# Mutating a minibinder against a DUF3630 family protein

The target is a DUF3630 family protein from Chitinophagaceae.

Target sequence: MQTKNGYPEVVLAAPCESSFFYTTADWLRHEIGISFCNKEKQQNSIYWKFYFGTGIIVLKYDPSTGISLCPAQFANATIEEKAAFKMLTDTMEKANVLIS

Starting binder sequence: ERERRRKAREYKDEYIRVVRRVADAIRAGDAAAIRELYRQANFIYLKYRRYAGAGVDRNAIEVHKALEALSDYTEDKREEAEEALRIAERLFGI

Folding the sequences together gives this model.
């Protein structure tokens, strides 16, 4: 699902406590087989990046917006990065774990 | 709505059942079983949270936070696992 910010974004959870982010990350690591390569924490937000196919994707947490996935370069994502993002989110939709 | 609440209750019940199996694995000291059953608990918890939304049981949140120590469980985490077991016993009656 795309956002009004000009890049694709898939919401995985509505606003929630930060512990649910780690639950979500564990699922991605164990069941999808991704490896987080850059883990950043800013005040109340969490940004964990990983490679998927030819792209870099970020798992985001914000207490006001919840948990979501988007290309790491946001609006500057390349066509290849957007394709990798769609492939990941299609896989997750088939596993029936996405909210939207 | 009512269908979402029904599914949330079903997944919560399933979550409690798999946490009981996690507790048994901790009591047995079976590290491989702990890792496998935690992954099952983690998946069911995601399903539960999907349908529960804001109505999520706070006890389930506390139990699952305690279970985080079981991710990639190794024996050096035994104290954390035993604490998670005590929390699950208290909050879920396991």
């Amino acid at each position: 699902m795309q956002t009004k910010n000009g890049y694709p974004e898939v919401v995985l959870a509505a606003p929630c406590e930060s512990s649910f982010f780690y639950t979500t990350a564990d699922w991605l690591r164990h069941e999808i087989g991704i490896s987080f390569c850059n883990k950043e924490k800013q005040q109340n937000s969490i940004y964990w990046k990983f490679y998927f196919g030819t792209g870099i994707i970020v798992l985001k947490y914000d207490p006001s917006t919840g948990i979501s996935l988007c290309p790491a370069q946001f609006a500057n994502a390349t066509i290849e990065e957007k394709a990798a993002f769609k492939m990941l989110t299609d896989t997750m939709e088939k596993a029936n774990v996405l909210i939207s | 709505e009512r269908e979402r609440r029904r599914k949330a209750r079903e997944y919560k019940d399933e979550y409690i059942r798999v946490v009981r199996r996690v507790a048994d694995a901790i009591r047995a000291g079976d590290a491989a079983a702990i890792r496998e059953l935690y992954r099952q608990a983690n998946f069911i918890y995601l399903k539960y949270r999907r349908y529960a939304g804001a109505g999520v049981d706070r006890n389930a949140i506390e139990v699952h936070k305690a279970l985080e120590a079981l991710s990639d469980y190794t024996e050096d985490k035994r104290e954390e696992a035993e604490e998670a077991l005590r929390i699950a016993e208290r909050l879920f009656g396991i």

All structures and binding effects described here are inferred by computation, and none has been measured.

## Round 1: Arg39→Ala/Asp72→Ser

The binder with Arg39→Ala/Asp72→Ser is predicted to bind far less avidly than the starting design, which remains the current lead. In the lead, Arg39 on helix 2 rests against target His30, while the loop residue Asp72 forms a salt bridge with target Arg29 and a hydrogen bond to that same histidine. The variant cannot be placed reliably, perhaps because both mutations strip support from one patch.

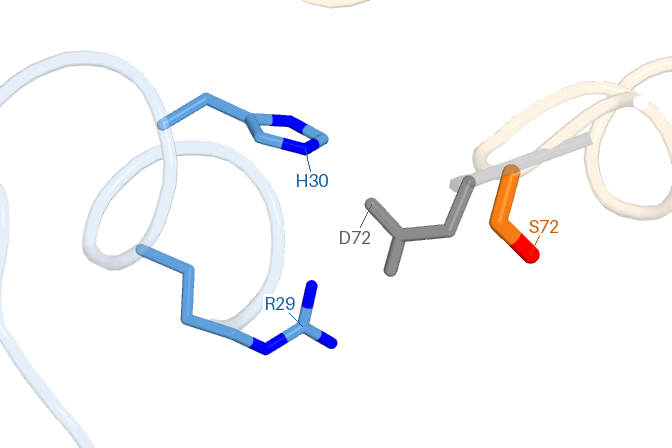
Asp72→Ser beside target Arg29 and His30, with the old side chain gray, the new one orange and target residues blue. Throughout, dashed lines are the polar contacts of just the one model drawn; some don't hold up in repeat predictions, and the text doesn't count them.

## Round 2: Arg39→His/Tyr45→Ile

Carrying Arg39→His/Tyr45→Ile, the binder is expected to attach less firmly than the current lead. Its His39 still meets target His30. Further along helix 2, Tyr45 covers target Phe20 and Thr23, whereas isoleucine reaches only Phe20. Nearby packing shifts, and target Glu17 trades its salt bridge with binder Arg49 for one with Arg58. The missing ring may matter, but neither mutation is isolated.

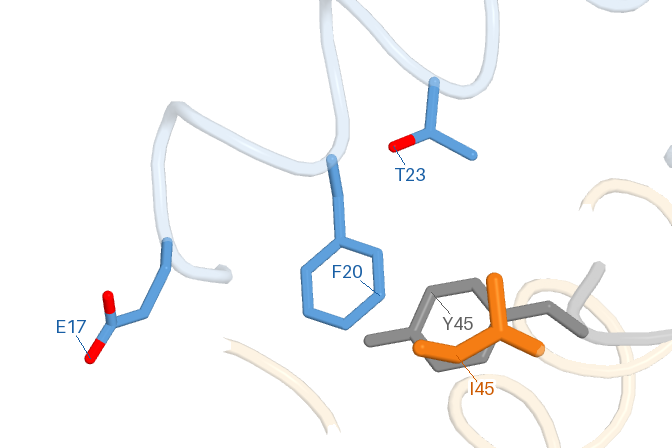
Tyr45→Ile with target Glu17, Phe20 and Thr23.

## Round 3: Tyr45→Met/Ser71→Tyr

Relative to the current lead, Tyr45→Met/Ser71→Tyr is predicted to strongly disfavor complex formation. The binder's loop residue Ser71 hydrogen-bonds to target Asp26 and Arg29, and tyrosine may be too bulky to do so. Methionine also replaces the ring lying over target Phe20 and Thr23. No dependable arrangement emerges to separate these explanations.

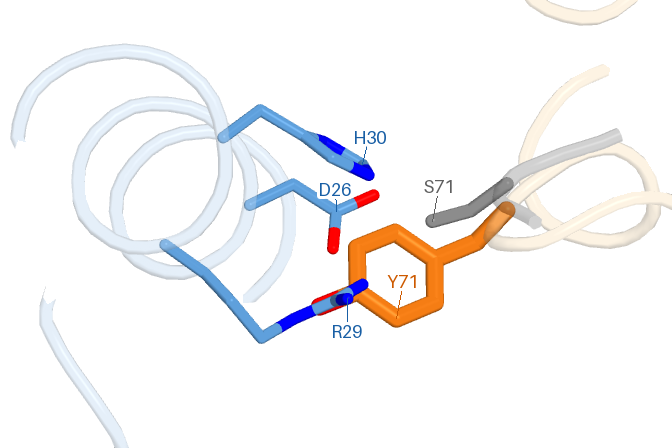
Ser71→Tyr, overlaid on the earlier design's pose, with target Asp26, Arg29 and His30.

## Round 4: Tyr45→Phe/Arg49→Phe

Under Tyr45→Phe/Arg49→Phe, the modelled interface becomes much weaker. The lead's Arg49, on helix 2, both pairs with target Glu17 and lies against target Phe20. Phenylalanine cannot supply that charge, and binder position 45 loses its hydroxyl at the same time. Either loss could contribute, and the variant's placement is too uncertain to show new contacts.

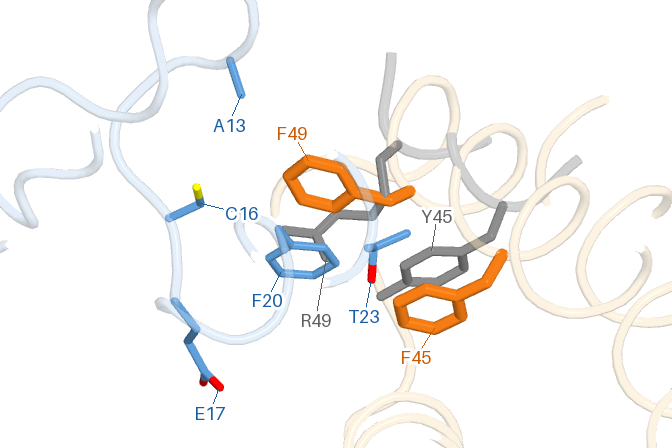
Tyr45→Phe/Arg49→Phe with target Ala13, Cys16, Glu17, Phe20 and Thr23.

## Round 5: Asp72→Ser

Adding Asp72→Ser alone should make predicted binding weaker. The short, neutral serine only grazes target Arg29 and His30, giving up aspartate's salt bridge and hydrogen bond, and binder Arg39 also leaves His30. The carboxylate appears to hold this corner together. The penalty is milder than in round 1, suggesting that Arg39→Ala adds a cost there.

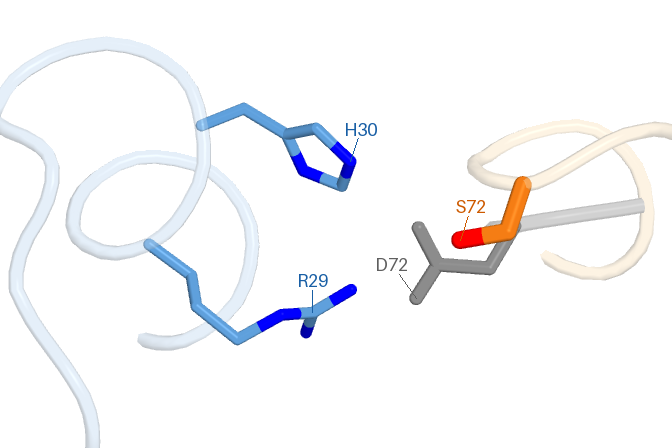
Asp72→Ser with target Arg29 and His30.

## Round 6: Arg39→Val/Arg50→Tyr

With Arg39→Val/Arg50→Tyr, the binder is computed to bind less avidly than the current lead. Valine preserves the contact with target His30. The lead's Arg50, on helix 2, hydrogen-bonds to target Asn96 and to the backbone at Asn96 and Leu98, while tyrosine merely brushes Leu98. Losing that network is the likelier cause, although valine may share the blame.

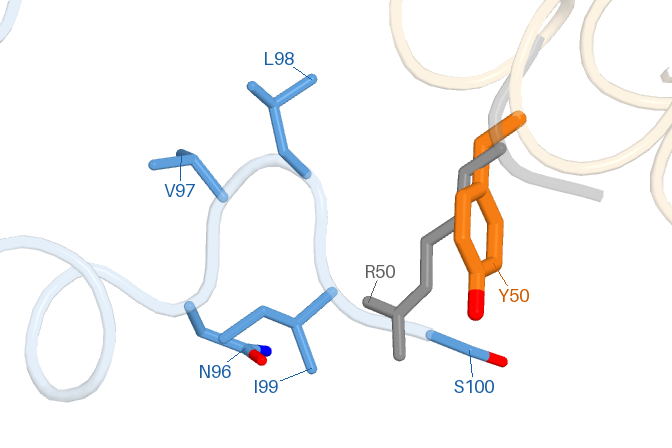
Arg50→Tyr with target Asn96, Val97, Leu98, Ile99 and Ser100.

## Round 7: Arg39→Lys

Carrying Arg39→Lys, the binder is predicted to attach with about equal firmness. Lysine leans on target His30 as arginine does, so another long, positive side chain seems adequate here. With no clear gain, the current lead keeps Arg39.

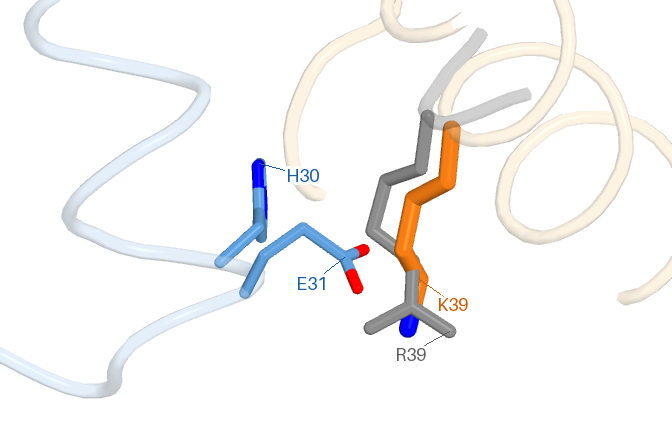
Arg39→Lys with target His30 and Glu31.

## Round 8: Lys47→Glu

In the prediction, Lys47→Glu heavily disfavors complex formation. The lead's Lys47, on helix 2, donates a hydrogen bond to the backbone of target Asn96. Glutamate cannot donate that bond and could bring negative charge close to a carbonyl oxygen. This remains an inference, since the variant has no trustworthy bound geometry.

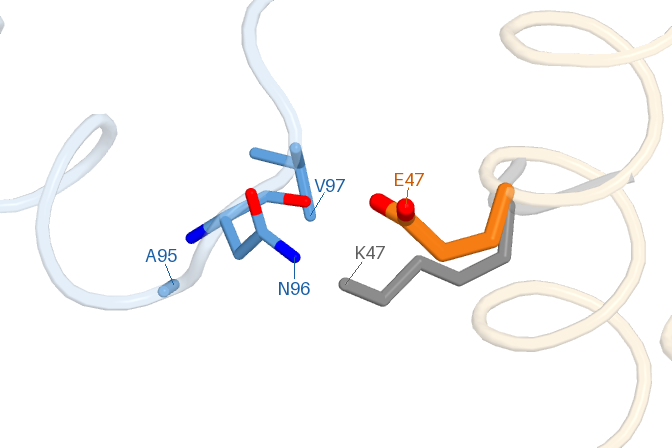
Lys47→Glu, overlaid on the earlier design's pose, with target Ala95, Asn96 and Val97.

## Round 9: Lys47→Gln

Under Lys47→Gln, the interface is expected to weaken. Glutamine leaves the backbone of target Asn96 to hydrogen-bond with target Asp26 and rest on Trp27, suggesting that the binder sits differently. Binder Arg50 also loses a hydrogen bond to target Asn96. A neutral replacement costs less than an acidic one, consistent with a preference for positive charge here.

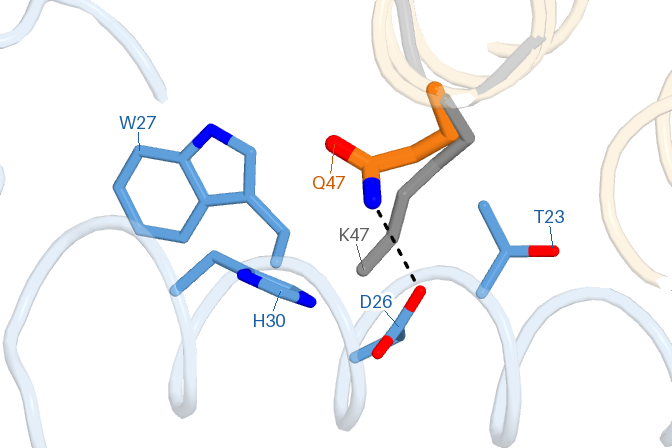
Lys47→Gln, with the old binder overlaid on the new pose, beside target Thr23, Asp26, Trp27 and His30.

## Round 10: Glu68→Leu

Adding Glu68→Leu is predicted to make binding tighter. On binder helix 3, glutamate makes only glancing contact with target Ser19, Tyr22 and Thr23. Leucine settles against Tyr22, and binder Tyr38 gains packing against target His30. A nonpolar side chain probably suits the tyrosine ring better than a charge without a partner. This variant becomes the current lead.

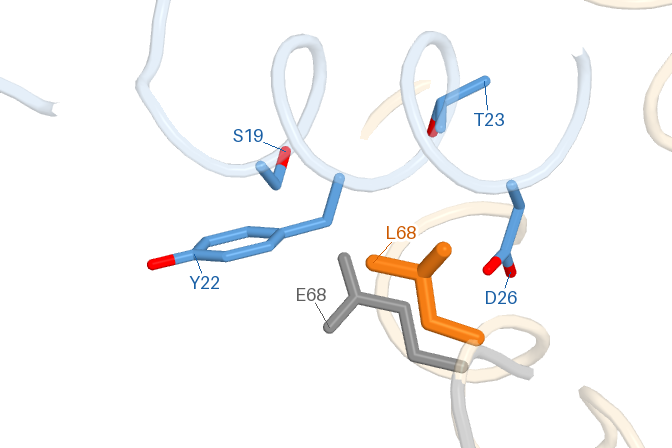
Glu68→Leu with target Ser19, Tyr22, Thr23 and Asp26.

## Round 11: Phe43→Ser/Leu46→Met

The binder with Phe43→Ser/Leu46→Met is expected to bind more avidly than the current lead. On its helix 2, Ser43 gives up phenylalanine's packing against target Trp27 and Val97. Met46, however, keeps leucine's contacts with target Phe20, Thr23 and Trp27 and extends to Thr24 and Val97. Binder Arg50 also gains contact with that valine.

Flexible methionine may fit this surface better, possibly helped by a smaller neighbor, but the credit cannot be divided. Both mutations join Leu68 in the current lead.

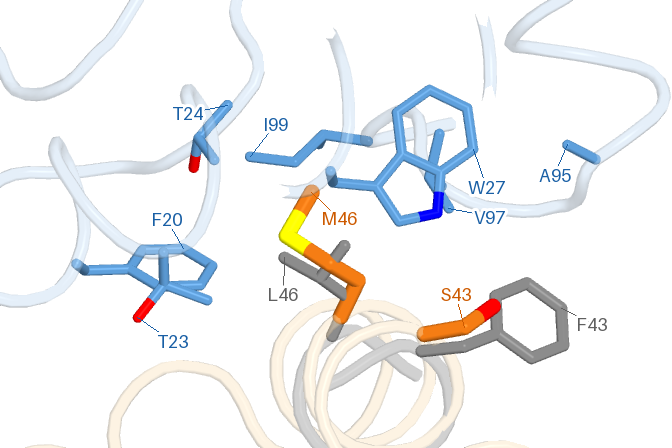
Phe43→Ser/Leu46→Met with target residues including Phe20, Thr23, Thr24, Trp27 and Val97.

## Round 12: Ser71→Leu/Asp72→Tyr

Carrying Ser71→Leu/Asp72→Tyr, the binder is modelled as attaching far less firmly. Its loop loses the polar links to target Asp26, Arg29 and His30: leucine scarcely reaches Asp26, and tyrosine finds no lasting partner. Binder Tyr38 also slips off target His30. Bulk appears to be a poor substitute for hydrogen bonds and complementary charge on this patch.

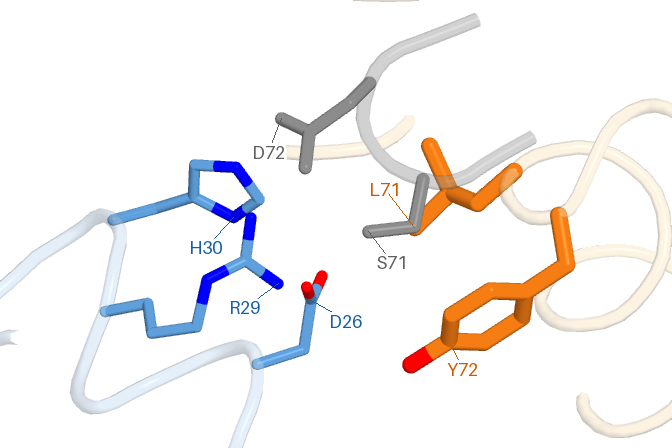
Ser71→Leu/Asp72→Tyr with target Asp26, Arg29 and His30.

## Round 13: Met46→Gln/Lys65→Thr

Relative to the current lead, Met46→Gln/Lys65→Thr is computed to disfavor complex formation severely. Glutamine puts a polar amide where methionine lies among target Phe20, Trp27 and Val97, while threonine shortens a helix 3 side chain that touches target Ser19. The first change looks more disruptive chemically, but there is no reliable model of the complex to check against.

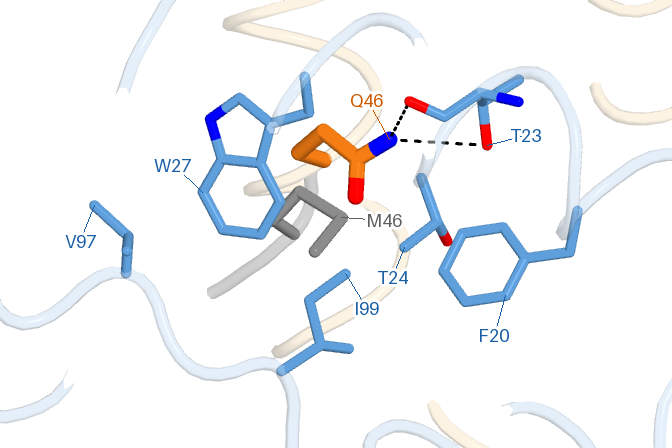
Met46→Gln with target Phe20, Thr23, Thr24, Trp27, Val97 and Ile99.

## Round 14: Tyr45→Val/Arg50→Met

Under Tyr45→Val/Arg50→Met, the predicted interface becomes weaker. Valine hardly reaches target Phe20 and Thr23, which tyrosine covers. Methionine lies along target Val97, Leu98 and Ile99 but lacks arginine's hydrogen bonds to Asn96 and the Leu98 backbone. Its packing apparently fails to repay the combined losses.

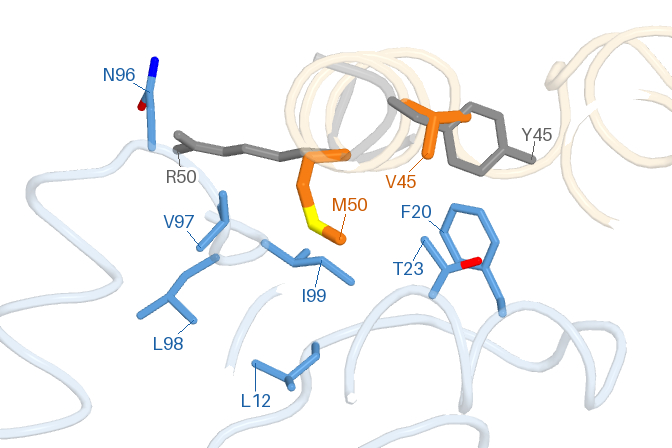
Tyr45→Val/Arg50→Met with target residues including Phe20, Thr23 and Asn96 through Ile99.

## Round 15: Ile61→Tyr/Leu68→Gln

Adding Ile61→Tyr/Leu68→Gln should leave computed binding about the same. On binder helix 3, Ile61 simply touches target Glu17, whereas tyrosine also hydrogen-bonds to its side chain and backbone and reaches target Phe20. Glutamine retains leucine's contact with target Tyr22, adds Thr23 and hydrogen-bonds to Asp26.

Binder Asn42 and Arg49 gain contacts too, but Tyr45 and Met46 lose target Thr23, and Met46 also loses target Phe20. The gains may be offset by poorer central packing, and the current lead stands.

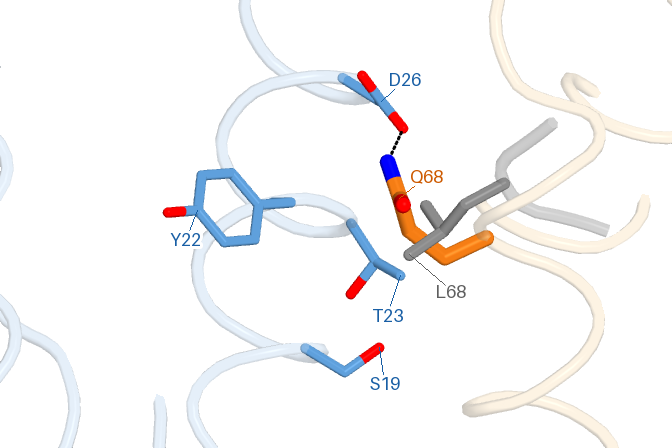
Leu68→Gln with target Ser19, Tyr22, Thr23 and Asp26.

## Round 16: Met46→Gln

The binder with Met46→Gln alone is predicted to bind far less avidly than the current lead. As in round 13, no convincing complex forms, so Lys65→Thr is not needed for that result. Glutamine is close to methionine in length, which points to polarity as the problem: an amide is probably costly to bury against target Phe20, Trp27 and Val97.

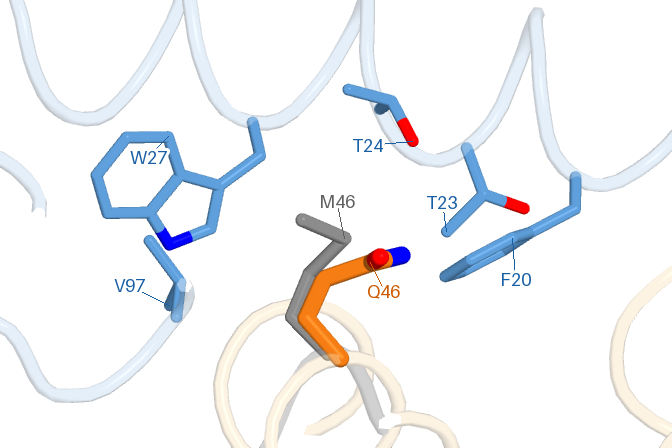
Met46→Gln, overlaid on the earlier design's pose, with target Phe20, Thr23, Thr24, Trp27 and Val97.

## Round 17: Asn42→Phe/Lys65→Leu

Carrying Asn42→Phe/Lys65→Leu, the binder is expected to attach much less firmly. The lead's Asn42, on helix 2, hydrogen-bonds to the backbone of target Thr23. Phenylalanine cannot make that bond and may crowd the helices apart, while leucine alters the side chain touching target Ser19. The variant's position is unresolved, so neither mutation can be singled out.

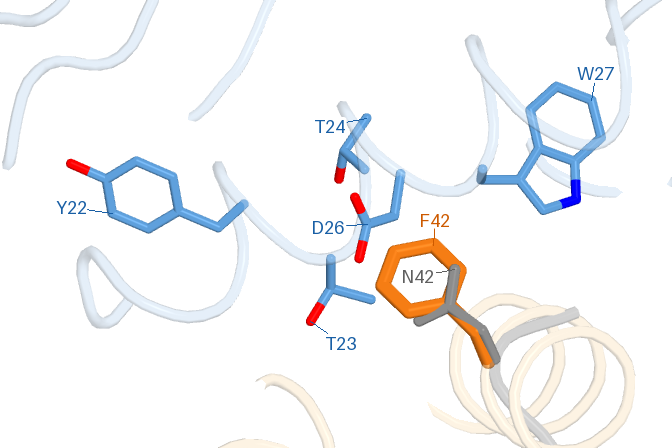
Asn42→Phe, overlaid on the earlier design's pose, with target Tyr22, Thr23, Thr24, Asp26 and Trp27.

## Round 18: His64→Thr

Relative to the current lead, His64→Thr seems to leave predicted complex formation essentially unaffected. From binder helix 3, threonine meets target Thr23 as histidine does. Binder Asn42 exchanges its hydrogen bond to that residue for packing, and binder Tyr45 and Met46 lose touch with it. The contacts do not explain why this costs so little. The lead keeps His64.

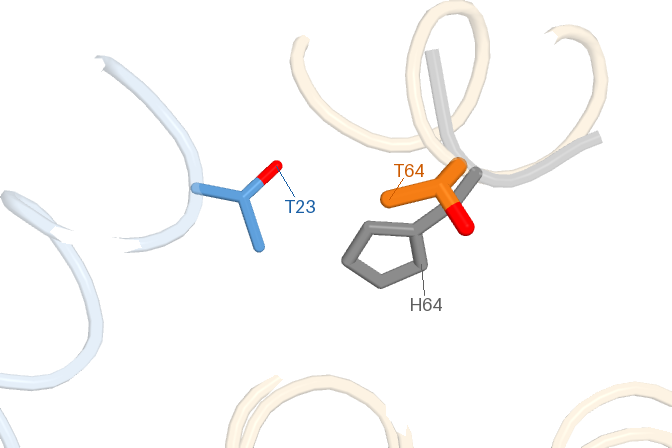
His64→Thr with target Thr23.

## The final design: Phe43→Ser/Leu46→Met/Glu68→Leu

The lead from round 11 ranks best overall. It is predicted to bind far better than the starting design, and its interface is modelled with confidence.

Final binder sequence: ERERRRKAREYKDEYIRVVRRVADAIRAGDAAAIRELYRQANSIYMKYRRYAGAGVDRNAIEVHKALLALSDYTEDKREEAEEALRIAERLFGI

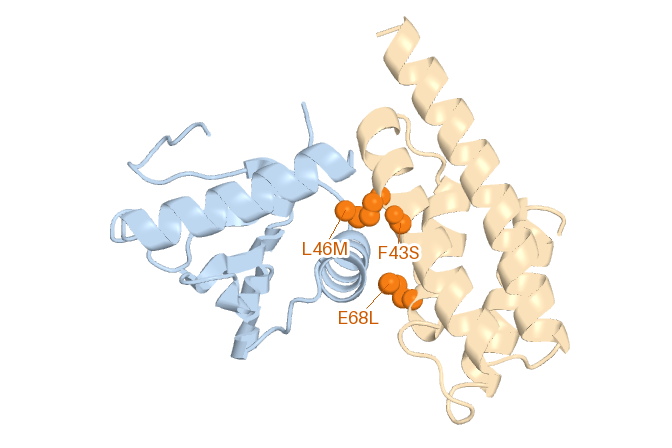
The whole final complex, with the target pale blue, the binder pale orange and the side chains changed by Phe43→Ser/Leu46→Met/Glu68→Leu as orange spheres.

## What this target wants from a binder

The predictions favor a nonpolar center, with binder Met46 against target Phe20, Trp27 and Val97 and binder Tyr45 over target Phe20 and Thr23. Alongside Met46, binder position 43 can be small. At binder position 68, facing target Tyr22, leucine is preferred to glutamate, and glutamine is tolerated when paired with Tyr61.

Around that center, they favor matched polar partners: binder Asp72 for target Arg29 and His30, and binder Lys47 near target Asn96. Paired mutations suggest, less directly, keeping the binder's compact hydrogen-bonding residues Asn42 and Ser71, its Arg49 for target Glu17, and its Arg50 for target Asn96 and Leu98. The binder accepts lysine at position 39 and threonine at 64.

The predictions argue against a polar amide at binder position 46, a neutralized or reversed charge at 47, loss of the carboxylate at 72, and bulky replacements in the loop at 71 and 72.